# Fitting a helical minibinder to ribosomal protein bL21

A tyrosine near the start of the chain lies among the strands that form this binding site on bL21, a protein of the bacterial large ribosomal subunit. We compare variants of a 94-residue minibinder against it. Every structure and binding effect described here is computed, not measured.

Target sequence: MYAVIKTGGKQYKVQPNDLVEVERIKGEPGTKIVFGEVLAIGDTGKIEVGSPFIKDSSVEAEIVDQYRGEKLTVFKMKRRKSYRRKKGHRQEITQVKINSIKN

Starting binder: GRLMREVTARLDLLQNTPAEDVSIKETARITRNYLNRARRMVEASNHKDAADILKVIAKLLEIVDKAQRSGKHFKDIMIAILFFLQHELEILAQ

Binder helix 3 runs along target G45, I47 and V49, while helix 4 covers target Y2, V4, K6, Q11 and K13. Each mutant is built on and compared with the parent, the best design so far. Residues belong to the binder unless marked as the target's.

## 1. K55S

Q: K55, on helix 3, only grazes target G45. What does shortening it with K55S do?

A: The swap is predicted to be neutral, and the parent stays. Serine grazes the same glycine, suggesting that the long lysine adds little.

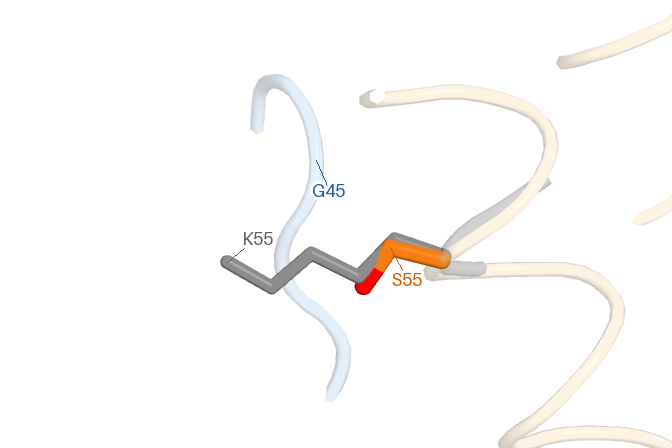
K55S beside target G45, with the old side chain gray, the new one orange and the target blue. In every panel, a dashed line is a polar contact in that particular model; the discussion ignores those that don't recur across predictions.

## 2. K55R

Q: What if K55R keeps the positive charge beside target G45?

A: The mutant scores about level with the parent and is not kept. Arginine makes the same faint contact, as might be expected at the interface's rim.

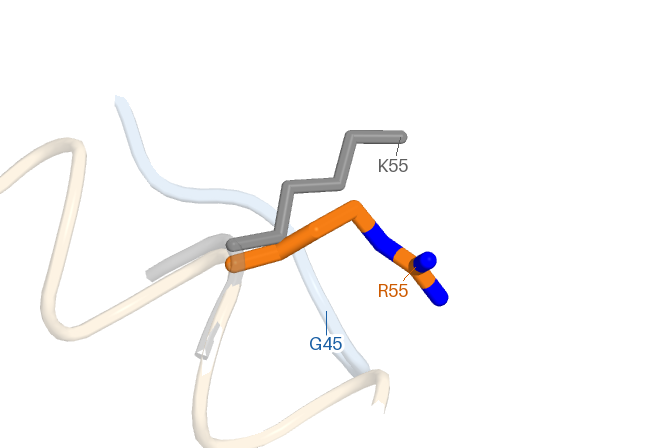
K55R beside target G45.

## 3. K66R+D76F+F83D

Q: On helix 4, D76 forms a salt bridge with target K6, hydrogen-bonds to target Q11 and touches target L39. F83 lies against target V4, Q11 and K13, while K66 on helix 3 has no steady partner. How does K66R+D76F+F83D fare?

A: Predicted binding is far weaker. The binder cannot be placed reliably, so there are no contacts to interpret. Losing the salt bridge is one plausible cause.

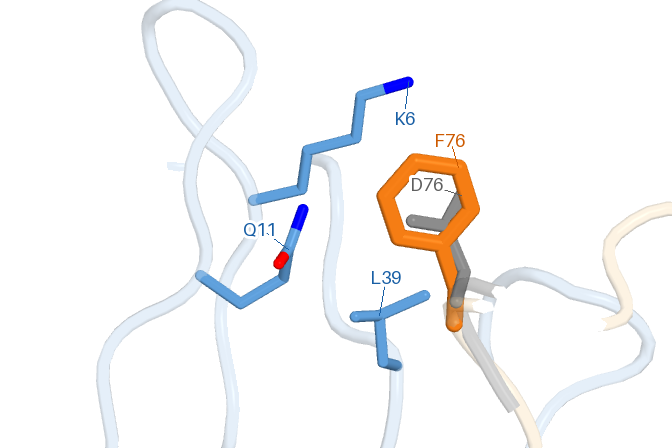
D76F with target K6, Q11 and L39.

## 4. E90W

Q: E90, on helix 4, pairs with the charge of target K13. What follows from E90W?

A: Predicted binding is essentially unchanged, and the parent stays. Tryptophan finds no lasting contact, so this salt bridge appears dispensable.

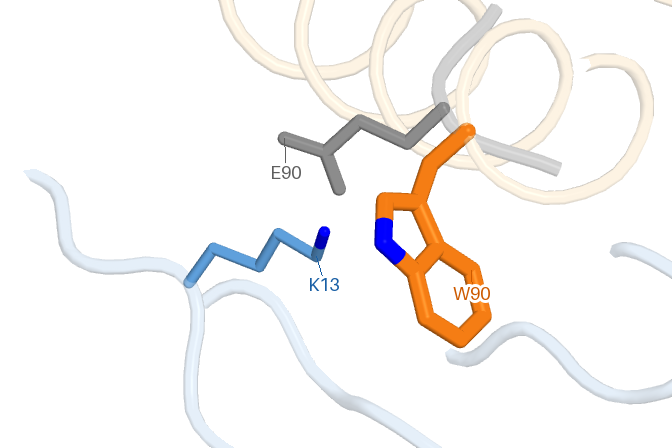
E90W near target K13.

## 5. D76N

Q: D76N keeps the size of the aspartate facing target K6, Q11 and L39 but removes its charge. What happens?

A: The mutant scores below the parent. Asparagine still hydrogen-bonds to target Q11 and touches target L39, but the salt bridge is gone. The charge itself probably matters.

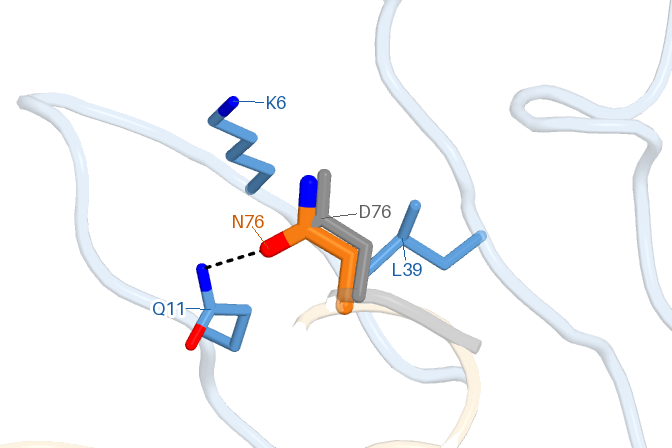
D76N with target K6, Q11 and L39.

## 6. L60V+I63V+D76R

Q: On helix 3, L60 rests on target I47 and I63 on target V49. What does L60V+I63V+D76R do by trimming both and reversing the charge facing target K6?

A: It is predicted to diminish binding sharply. The valines largely lose contact, R76 lies against target Q11 and P52, and the binder shifts, taking F84 off target Y2. Charge repulsion and thinner packing may both contribute.

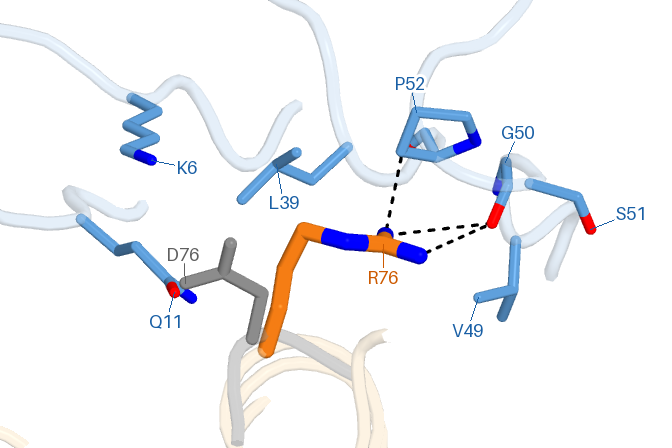
D76R with target K6, Q11, L39 and P52.

## 7. I63E

Q: I63E puts an acid where isoleucine meets target V49. How does it compare?

A: The mutant is predicted to bind far more tightly and becomes the parent. E63 still touches target V49, while V56 gains contact with target K46, and A80 and F84 with target V4. The helices may settle more closely, although the contacts do not explain why glutamate would cause that.

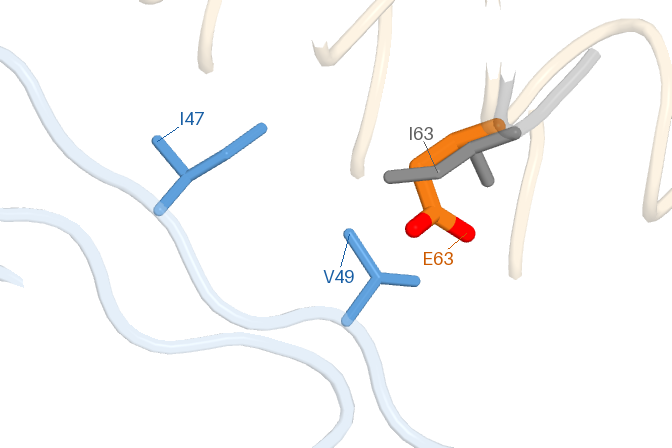
I63E with target I47 and V49.

## 8. L60Y

Q: L60 sits against target I47. What is the effect of the larger, aromatic side chain of L60Y?

A: The swap is predicted to be strongly deleterious. Tyrosine still meets target I47, but D52 leaves target T44 and E88 loses its hydrogen bond to target Y2. The ring may push nearby parts of the interface apart.

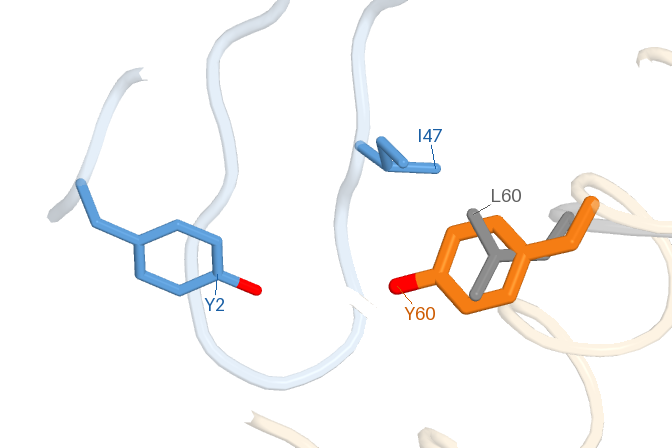
L60Y with target Y2 and I47.

## 9. D76F+A80I+F84L

Q: Along helix 4, D76 pairs with target K6, A80 touches target V4, and F84 nestles among target Y2, V4, A40, I41 and I47. What comes of D76F+A80I+F84L?

A: It scores far below the parent. F76 only brushes target K6 and Q11, I80 meets target L39, and L84 keeps target Y2 and A40. Added hydrophobic surface probably cannot replace the aspartate's polar bonds, though no swap is isolated.

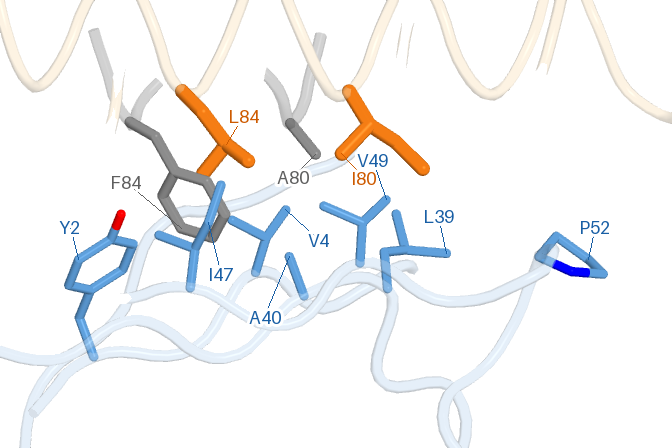
F84L and A80I with target Y2, V4, L39 and A40.

## 10. E63L+A80L+F84Y

Q: E63 touches target V49, A80 target V4, and F84 the patch around target Y2 and I47. Where does E63L+A80L+F84Y rank?

A: Predicted binding is much weaker. No dependable arrangement of the complex emerges. Crowding at positions 80 and 84 could be responsible, as could losing the glutamate.

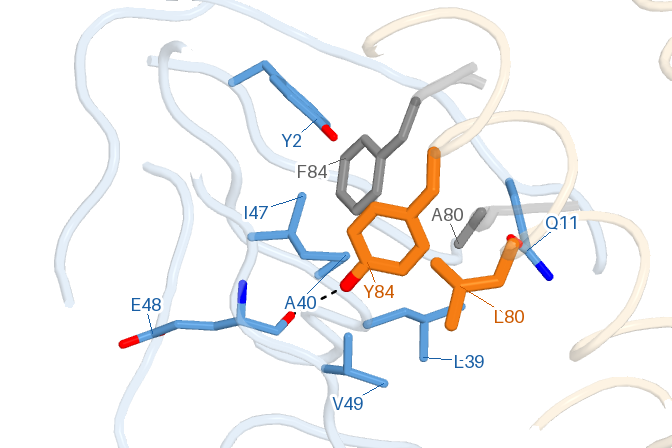
F84Y and A80L with target Y2, L39, A40 and I47.

## 11. K55N+I79Q+E88W

Q: K55 skims target G45, while on helix 4, I79 leans on target Q11 and E88 hydrogen-bonds to target Y2. What does K55N+I79Q+E88W do?

A: The mutant is predicted to bind far more weakly. N55 has no steady partner, Q79 hydrogen-bonds to target Q11, and W88 trades target Y2 for target T44. A80 also leaves target V4. Since position 55 tolerates other swaps, the helix 4 changes are the likelier cause.

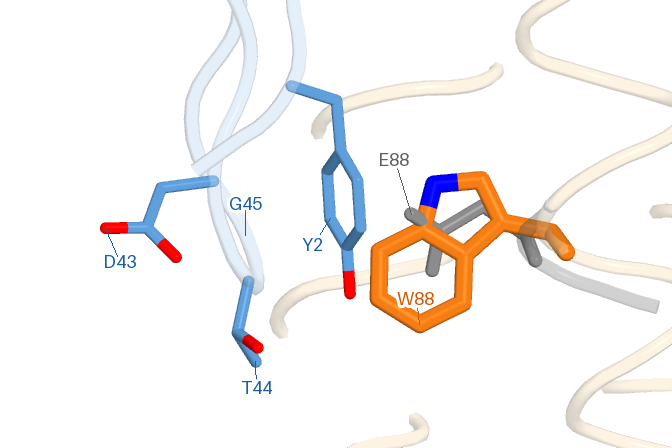
E88W with target Y2, D43, T44 and G45.

## 12. D76Q

Q: How does D76Q, a longer, neutral amide, compare with the aspartate that engages target K6, Q11 and L39?

A: It scores far below the parent. Glutamine hydrogen-bonds to target K6 and touches target L39, but lacks both the salt bridge and the bond to target Q11. Charge and reach both seem to count.

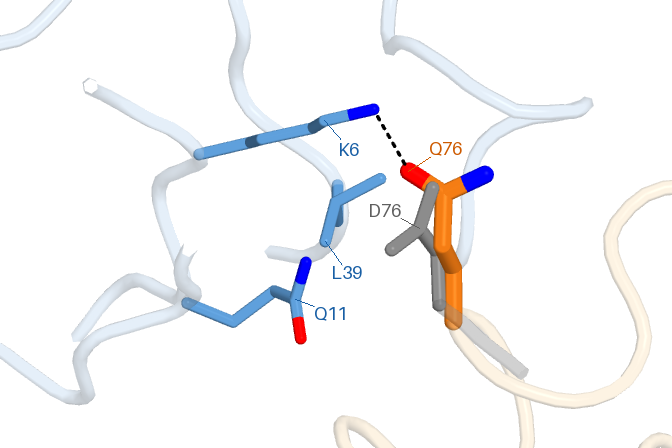
D76Q with target K6, Q11 and L39.

## 13. Y34R+D76E+A80S

Q: Y34, on helix 2, makes no regular target contact, D76 pairs with target K6, and A80 touches target V4. What about Y34R+D76E+A80S?

A: Together the swaps are predicted to diminish binding greatly. Yet E76 keeps the salt bridge, S80 still meets target V4, and R34 remains unengaged, so the contacts offer little explanation. The longer acid or the polar serine may fit poorly, or R34 may disturb the binder's fold.

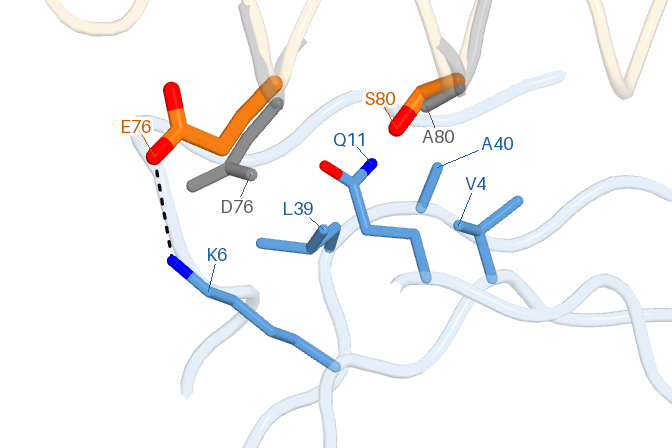
D76E and A80S with target V4, K6, Q11 and L39.

## 14. D52F+L60I+A80L

Q: D52, on helix 3, lies against target loop residues T44 and G45. L60 meets target I47, and A80 target V4. How does D52F+L60I+A80L perform?

A: Predicted binding is far weaker. F52 keeps target G45 and L80 adds target L39, but I60 scarcely reaches target I47, and V56 and E63 lose contacts along that strand. The bulkier L80 or the branched I60 may loosen the seating of helix 3.

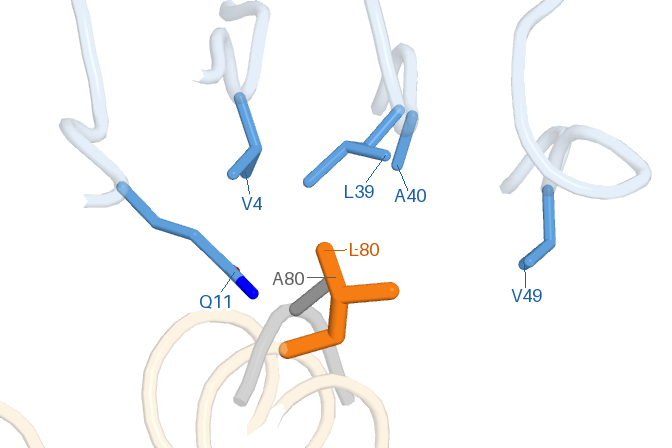
A80L with target V4, Q11, L39 and A40.

## 15. K59R+F83S+F84I

Q: K59, on helix 3, rests on target I47. F83 spans target V4, Q11, Y12 and K13, and F84 covers the patch around target Y2. What results from K59R+F83S+F84I?

A: The combination is predicted to boost binding, and it joins I63E in the new parent. R59 keeps its contact with target I47 and hydrogen-bonds to that residue's backbone. S83 touches only target V4, and I84 target Y2 and I47. The new bond may outweigh the lost aromatic packing, but no single swap can be credited.

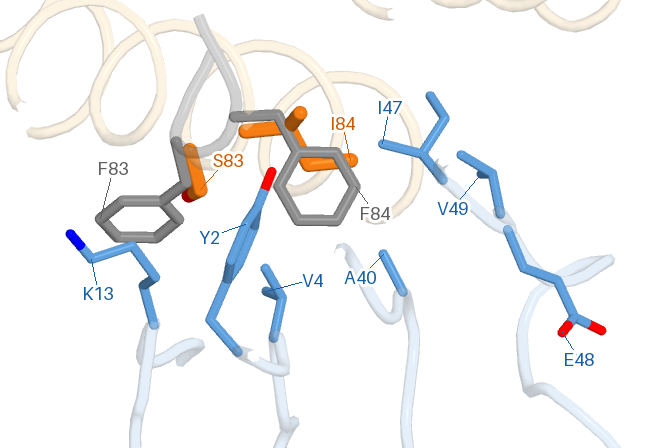
F84I and F83S with target Y2, V4, K13 and I47.

## 16. S83F+I84V+E88D

Q: S83 touches target V4, I84 meets target Y2 and I47, and E88 bonds to target Y2. What does S83F+I84V+E88D change?

A: The set is predicted to be neutral, so the parent stays. F83 regains target Q11 and K13, while V84 keeps only target Y2 and D88 has no stable contact. Gains and losses may cancel.

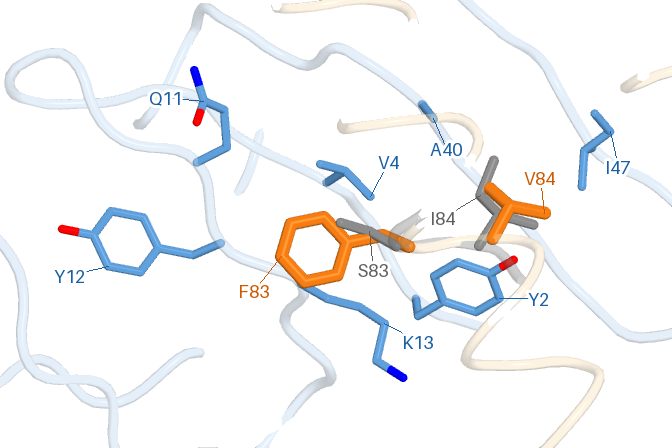
I84V and S83F with target Y2, V4, Q11, K13 and I47.

## 17. I84K

Q: I84 sits against target Y2 and I47. What happens with I84K?

A: The mutant scores far below the parent. Its position on the target is uncertain, plausibly because burying a charge in this hydrophobic patch is costly.

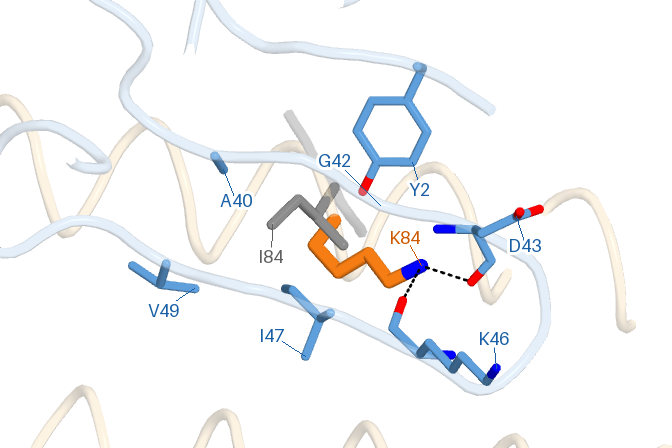
I84K with target Y2, A40, I47 and V49.

## 18. V56E+R59Y+I84L

Q: V56, on helix 3, lies along target G45, K46 and I47. R59 bonds to the backbone of target I47, and I84 touches target Y2 and I47. How does V56E+R59Y+I84L fare?

A: It is predicted to bind more weakly. E56 and Y59 hydrogen-bond to the backbone of target K46 and V49, respectively, and L84 adds target A40. However, D52 leaves target T44, H87 no longer leans on target K13, and E88 loses target Y2. These losses may outweigh the new contacts.

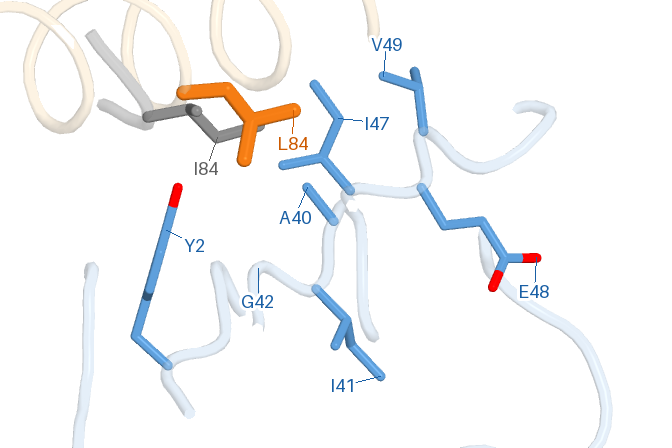
I84L with target Y2, A40 and I47.

## 19. K55R+L60F+D76E

Q: K55 brushes target G45, L60 meets target I47, and D76 engages target K6, Q11 and L39. What is the effect of K55R+L60F+D76E?

A: The combination is predicted to be strongly deleterious. R55 has no steady contact, F60 stays on target I47, and E76 keeps the salt bridge but loses the bond to target Q11. V56 also leaves target K46, and E90 parts from target K13. Oversized side chains at 60 and 76 are a likely cause.

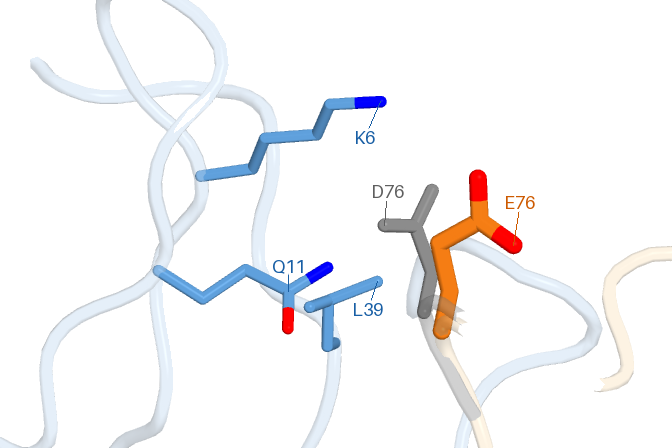
D76E with target K6, Q11 and L39.

## The final design

The best design is mutant 15, which carries K59R+I63E+F83S+F84I and is predicted to bind far more tightly than the start.

Final sequence: GRLMREVTARLDLLQNTPAEDVSIKETARITRNYLNRARRMVEASNHKDAADILKVIARLLEEVDKAQRSGKHFKDIMIAILSILQHELEILAQ

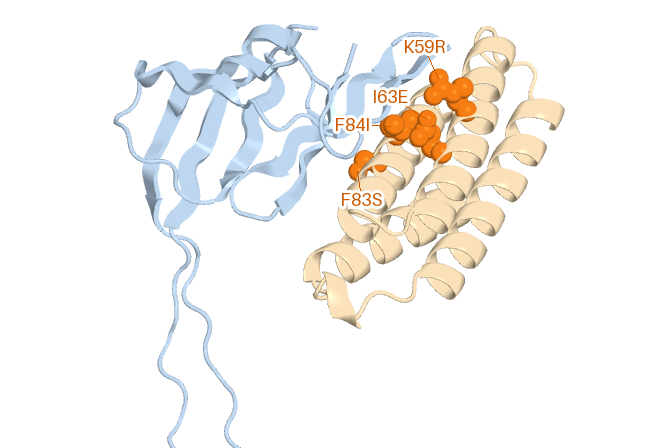
The final complex, with the target pale blue, the binder pale orange and side chains that differ from the start as orange spheres.

## What this target wants

On helix 4, the predictions favor aspartate at 76, whose short acidic side chain engages both target K6 and Q11. Position 84 suits a hydrophobic residue such as isoleucine against target Y2 and I47. Alanine at 80 and glutamate at 88 look worth keeping, and 83 accepts serine or phenylalanine, though that evidence comes from combined swaps.

On helix 3, they favor leucine at 60 against target I47 and glutamate at 63 beside target V49, the one swap that improves predicted binding when tested alone. Arginine at 59 offers a hydrogen bond to the target backbone. Position 55 tolerates change, as does 90 on helix 4.

The predictions argue against neutralizing D76, placing lysine at 84 or putting an aromatic ring at 60. Less directly, they also discourage lengthening the acid at 76 or adding bulk at 80.